# A minibinder at the surface of a hemerythrin-like protein

The target was a hemerythrin-like domain-containing protein from Alphaproteobacteria.

Target sequence: MKVGIPSVDFEHKALIDEINALGDLLETNTAVDKITARLGAIHALIEGHFALEEKIMLDMGYNGYHAHKEDHNRLLEQIRDIMDDTVVADQVDIAATLGARLDAWFSVHLRTFDRSFHTHIKS

Starting binder: PPPESARELRRFRLGLLLHFATSSGDDALAEEVRRLYDRFEESDGLLSDAEFRRGWRSIEEEVQ

Backbone model:
Amino acid sequence: MKVGIPSVDFEHKALIDEINALGDLLETNTAVDKITARLGAIHALIEGHFALEEKIMLDMGYNGYHAHKEDHNRLLEQIRDIMDDTVVADQVDIAATLGARLDAWFSVHLRTFDRSFHTHIKS
Amino acid sequence: PPPESARELRRFRLGLLLHFATSSGDDALAEEVRRLYDRFEESDGLLSDAEFRRGWRSIEEEVQ
Repeated sequence: MKVGIPSVDFEHKALIDEINALGDLLETNTAVDKITARLGAIHALIEGHFALEEKIMLDMGYNGYHAHKEDHNRLLEQIRDIMDDTVVADQVDIAATLGARLDAWFSVHLRTFDRSFHTHIKS
Repeated sequence: PPPESARELRRFRLGLLLHFATSSGDDALAEEVRRLYDRFEESDGLLSDAEFRRGWRSIEEEVQ
């Protein structure tokens, strides 16, 4: 069942579409410009999602708001750094390393932030 | 078995989508993503392309 909020449901489909497009481009040895464009779209989706989480935290008066917002800002800077590196990289280097960088980038956020915030909501 | 870079990208894809679904309260999508994620992690990322694509297709169907 969908969440029932049109902007959220659209965001999930858009994320899947962009993730699929990125994977296809990496498998087909495609030009760096196209890979960078997909990363930009994913970055925008992440930025919008973080803004939604931050709004929820503010609305709830969540004590961890400022720390999570700073963490979100740091994470967004790190993905921008990945994008900047991709712009100047060879396609072979991108195909070999991008997965590792994205996985490492997100794993820290998922394990620390998501667990803390979700525990607070459910309590 | 898929190369390491492909396995790492797959883990990123699953993790990001699981985060979006969970934090948005989309329990149905989160359950589908978690199902594939658990099998992926149990195999240490070594699910075959066919097995991964089958699970990913189920996720795609959930958002349609």

Every structure and binding outcome here was computed rather than measured.

## Helix 1 and the following loop

The F12W+S23T variant was predicted to perform better than the starting binder and became the working design. In binder helix 1, W12 kept target L102 and F106 but traded D103 and W105 for L22 and I42, suggesting that the larger ring reached further across a hydrophobic patch. Binder T23 retained serine's hydrogen bonds to target H49 and E53. Neither mutation was tested alone.

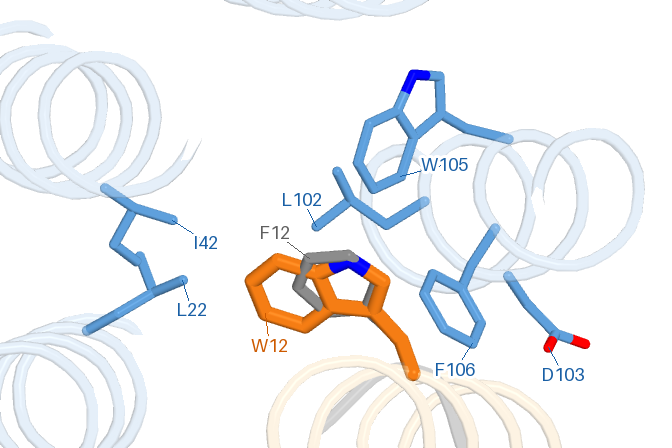
F12W among target L22, I42, L102 and F106, with the old side chain gray, the new one orange and target residues blue. In every panel, a dashed line is a polar contact in that particular model; some don't hold up in repeat predictions, and the text doesn't count them.

The computed binding call for R13A+F20N was a large loss. Binder R13 had rested against target I19, and F20 against H12, L15, L45, I46 and H49. The variant could not be placed reliably, perhaps because so much contact surface was removed.

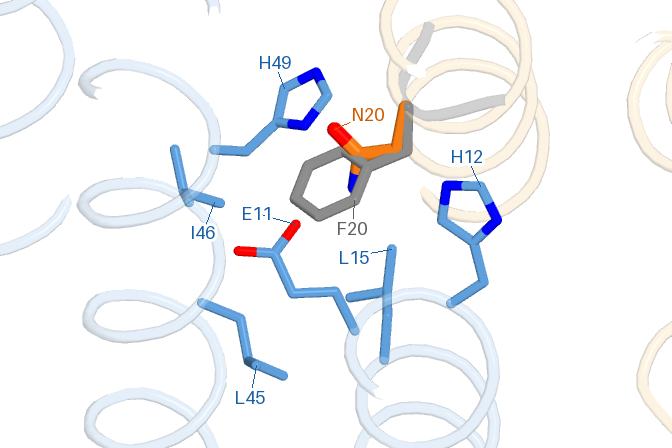
F20N laid onto the earlier design's pose, near target H12, L15, I46 and H49.

A21F+D26E, compared with the working design, was predicted to reduce affinity. Binder F21 pressed against target H12, which alanine had only grazed. In the binder loop, E26 lost aspartate's hydrogen bond to that histidine and remained near the negative target D9. Crowding or the missing bond may have contributed.

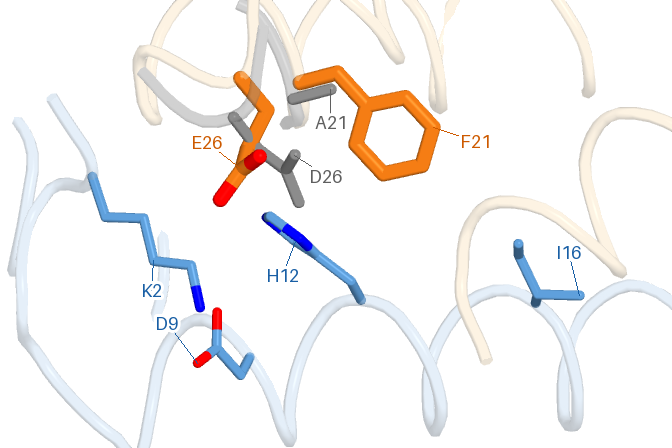
A21F+D26E beside target D9, H12 and I16.

In the model, R11K+D26N performed on par with the working design and was not kept. Binder K11 preserved the salt bridge to target D103. Binder N26 kept the hydrogen bond to target H12 and removed the like charge near D9, with no evident net benefit.

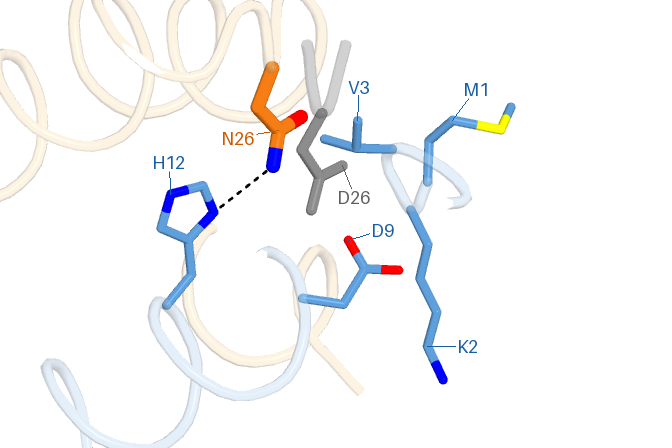
D26N beside target V3, D9 and H12.

## The early and central turns of helix 1

The predicted call for S5A+E8H was a gain, and both mutations were carried forward. Binder A5 touched target A96, as serine had. Binder E8 had held a negative charge near target D103, whereas H8 hydrogen-bonded to that aspartate. Relief of repulsion is a plausible reason, although S5A may have contributed.

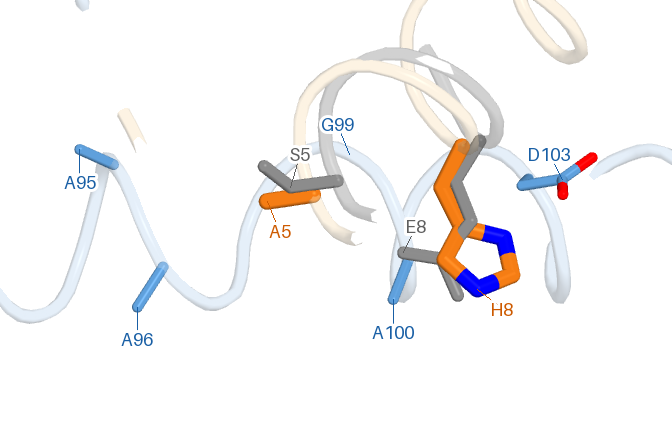
S5A+E8H against target A96, G99, A100 and D103.

F20N+A21R was expected to reduce affinity sharply. Binder F20 had lain among target L15, L45, I46 and H49, with binder A21 just brushing target H12. No dependable bound arrangement emerged, so the contacts could not separate the lost ring from the added arginine.

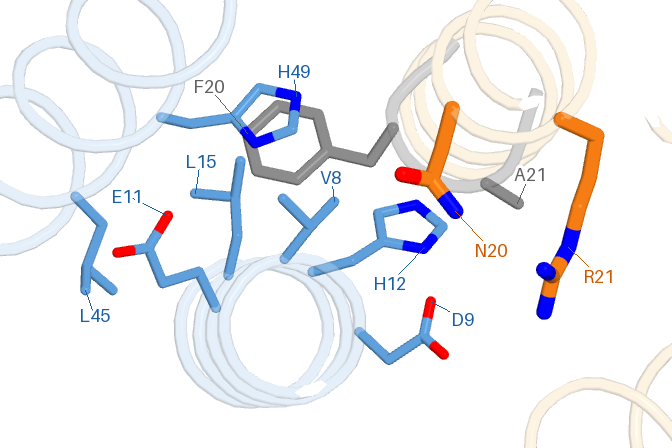
F20N+A21R with target H12, L15, L45 and H49.

The W12M+W56N variant performed far worse than the working design in the prediction. Binder W12 had covered the target patch around L22 and F106, while W56, in binder helix 3, touched target I19 and hydrogen-bonded to N20. The variant's placement was uncertain; losing both large rings probably cost too much packing.

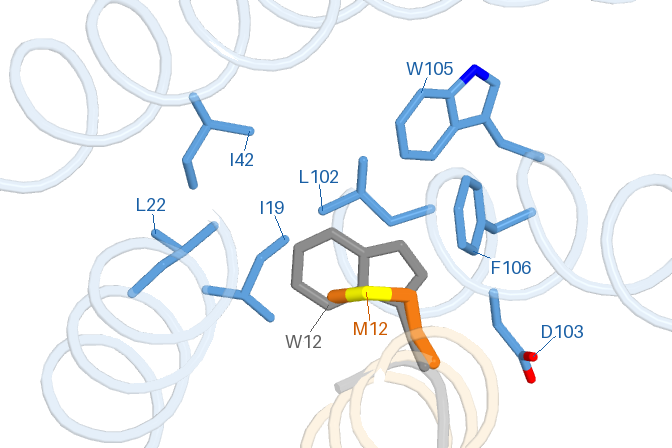
W12M with target L22, I42, L102 and F106.

The modelled call for L16D+L17E was a heavy loss. Binder L16 had contacted target L15, I46 and F106, and binder L17 had contacted target I16. No trustworthy complex resulted, consistent with the cost of burying carboxylates against nonpolar side chains.

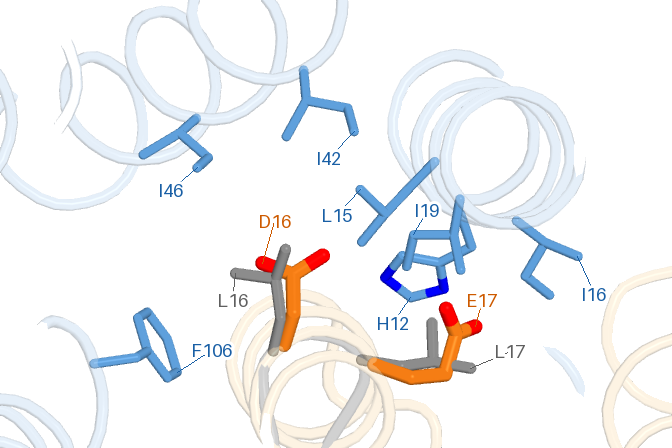
L16D+L17E laid onto the earlier design's pose, near target L15, I16, I46 and F106.

## Around binder positions 19 to 21

L9F+H19Y was predicted to enhance affinity and joined the working design. Binder F9 kept leucine's contact with target L26 and exchanged G99 for L22 and G23. Binder Y19 retained histidine's hydrogen bonds to target E53 and D114 while also reaching H49, F50 and H109. Either ring may have helped by covering more surface.

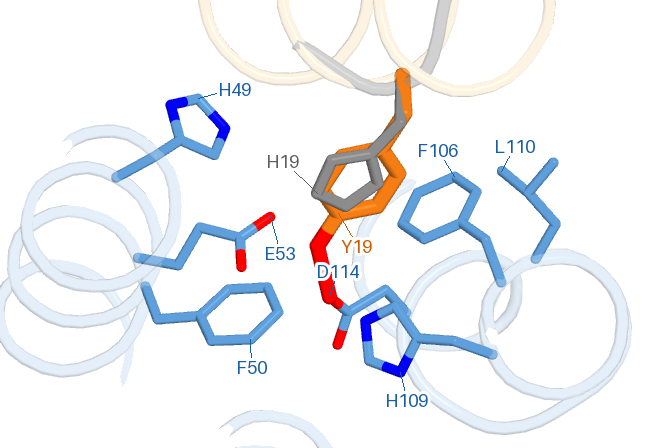
H19Y among target H49, F50, E53, H109 and D114.

The Y19H+A21L variant was computed to perform worse than the working design. Binder H19 kept the hydrogen bonds but gave up target H49, F50 and H109. Binder L21 leaned on target H12, which lost its backbone hydrogen bond with binder F20. Either change could explain the decline.

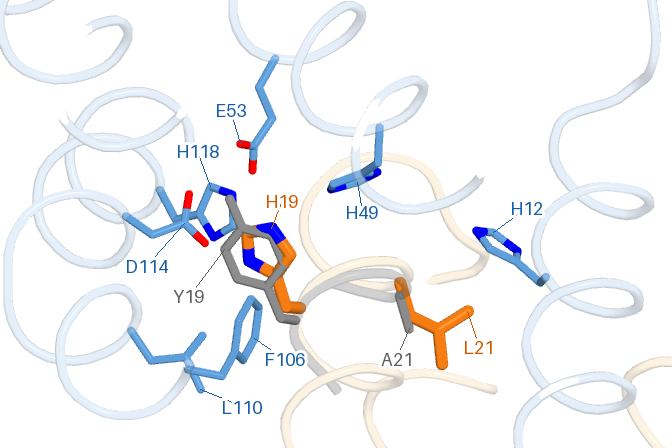
Y19H+A21L near target H12, H49, E53 and D114.

The predicted binding call for Y19L+F20E was a large loss. Binder L19 touched only target F50 and F106, without tyrosine's hydrogen bonds. Binder E20 hydrogen-bonded to target H12 but no longer reached L45 or I46. Together they probably left target acids without a partner and put charge beside a hydrophobic surface.

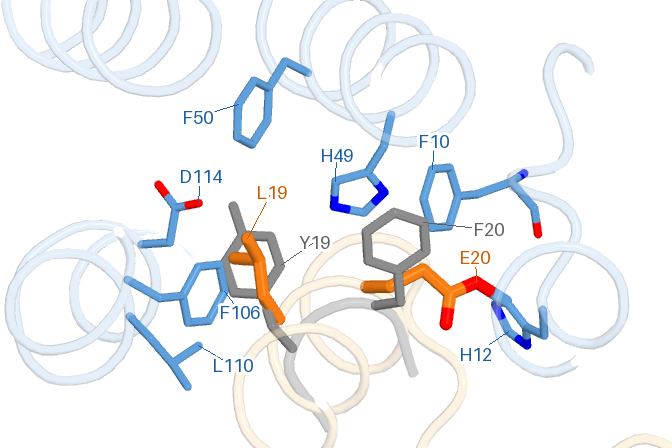
Y19L+F20E near target H12, H49, F50 and F106.

F20T+A28I was predicted to preserve affinity and was not adopted. Binder T20 gave up target L15, L45 and I46, but touched F10 and hydrogen-bonded to H12. In binder helix 2, I28 lost alanine's contact with target M1. New backbone hydrogen bonds, from binder A21 to target H12 and binder S24 to target V8, may have compensated. A ring at position 20 was therefore not indispensable.

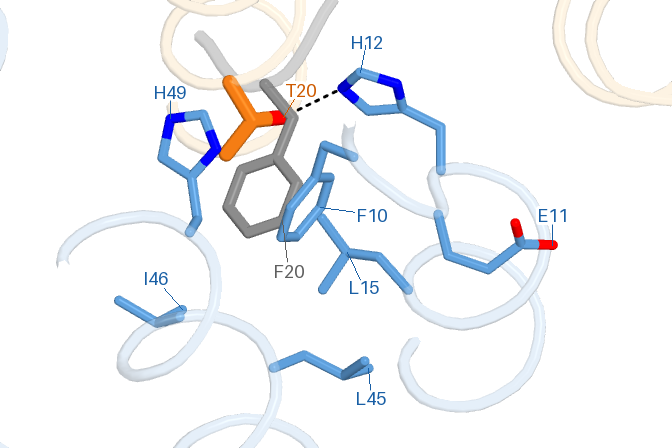
F20T among target F10, H12, L15 and H49.

In the model, P2Y+A21L performed worse than the working design. Near the binder's N-terminus, Y2 added target A95 to proline's contact with A96. Binder L21 again met target H12, which lost its hydrogen bonds with binder F20 and D26. Bulk at position 21 thus seemed unfavorable, though it was never tested alone.

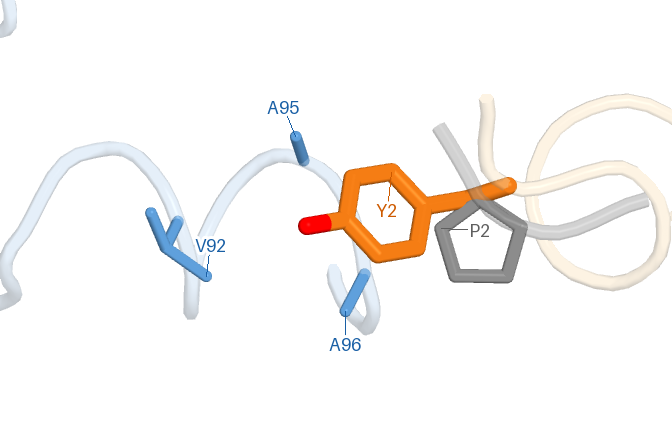
P2Y beside target V92, A95 and A96.

## Helix 3 and the length of helix 1

The computed call for H8P+E60A was a large loss. Binder P8 kept histidine's neighbors but lost the hydrogen bond to target D103, and A60, in binder helix 3, lost glutamate's bond to target N20. Proline, which lacks a backbone NH, may also have disturbed helix 1.

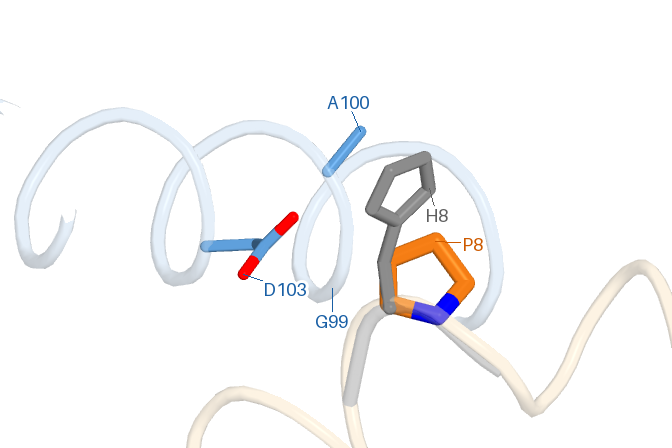
H8P against target G99, A100 and D103.

S24D+E60R was predicted to reduce affinity greatly. Binder D24 kept serine's hydrogen bond to target H12 and added one to H49, but brought negative charge near target E11. Binder R60 lay against target I16 instead of bonding to N20. Repulsion and the lost bond may have outweighed the new contacts.

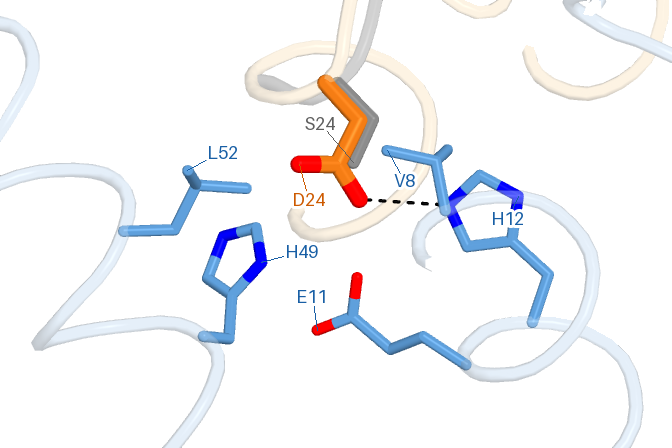
S24D near target V8, E11, H12 and H49.

The H8R+Y19H variant was modelled as on par with the working design and was set aside. Binder R8 replaced a hydrogen bond to target D103 with a salt bridge, while binder H19 covered less of the target than tyrosine had. The effects may have cancelled, or both may have been small.

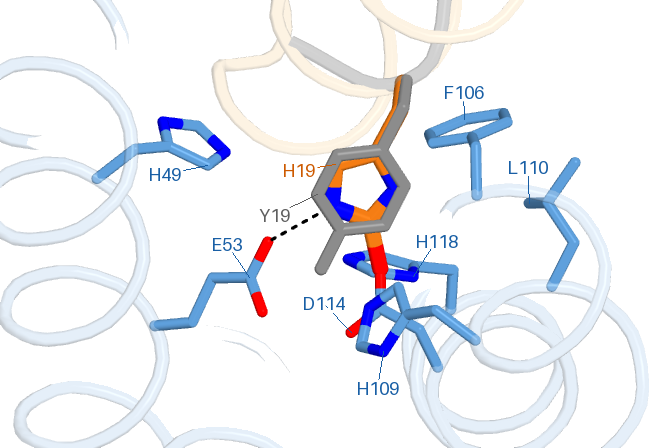
Y19H among target H49, E53, F106 and D114.

The predicted call for A5F+L16S was a steep loss. Binder F5 contacted target L26 and G99 instead of A96, and binder P1 and P2 lost target A95 and A96. Binder S16 kept target F106 but not L15 or I46. A displaced N-terminus or poorer hydrophobic packing could have been responsible.

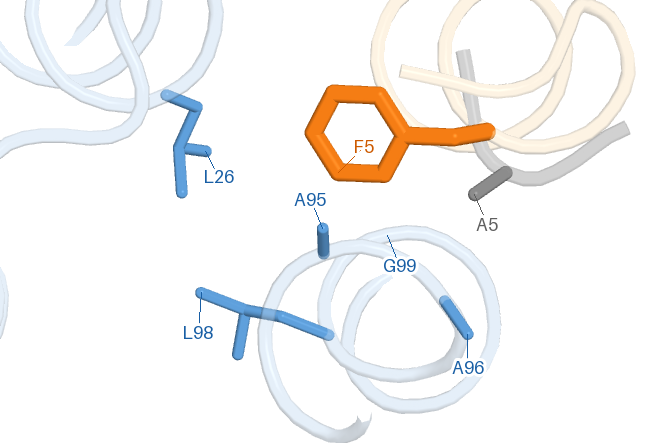
A5F near target L26, A96 and G99.

## The whole interface

The best design carried S5A+E8H+L9F+F12W+H19Y+S23T. It was predicted to bind far better than the starting binder, with a confidently modelled interface.

Final binder: PPPEAARHFRRWRLGLLLYFATTSGDDALAEEVRRLYDRFEESDGLLSDAEFRRGWRSIEEEVQ

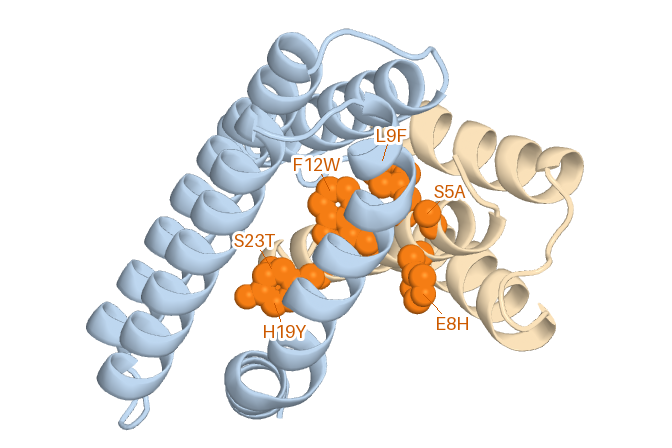
The final complex, with the target pale blue, the binder pale orange and side chains that differ from the start as orange spheres.

The predictions favored a hydrophobic face on binder helix 1, with F9, W12, L16 and L17 covering the target surface that includes L15, I16, L22 and F106. Position 19 suited a ring able to hydrogen-bond to target E53 and D114, with tyrosine reaching further than histidine. Position 20 accepted phenylalanine or, in one pairing, threonine, whereas variants with asparagine or glutamate there fared far worse.

Around that face, the predictions favored partners for the target's polar groups: histidine or arginine at binder position 8 and a basic residue at 11 for target D103, a small hydroxyl side chain at 23 for target H49, S24 and aspartate or asparagine at 26 for target H12, and W56 and E60 for target N20.

Because mutations came in pairs, these preferences remain inferences. With that caution, the predictions argued against bulk at binder positions 5 and 21, proline at 8, polar replacements for L16 and L17, and new acids facing the target's acidic or hydrophobic surfaces.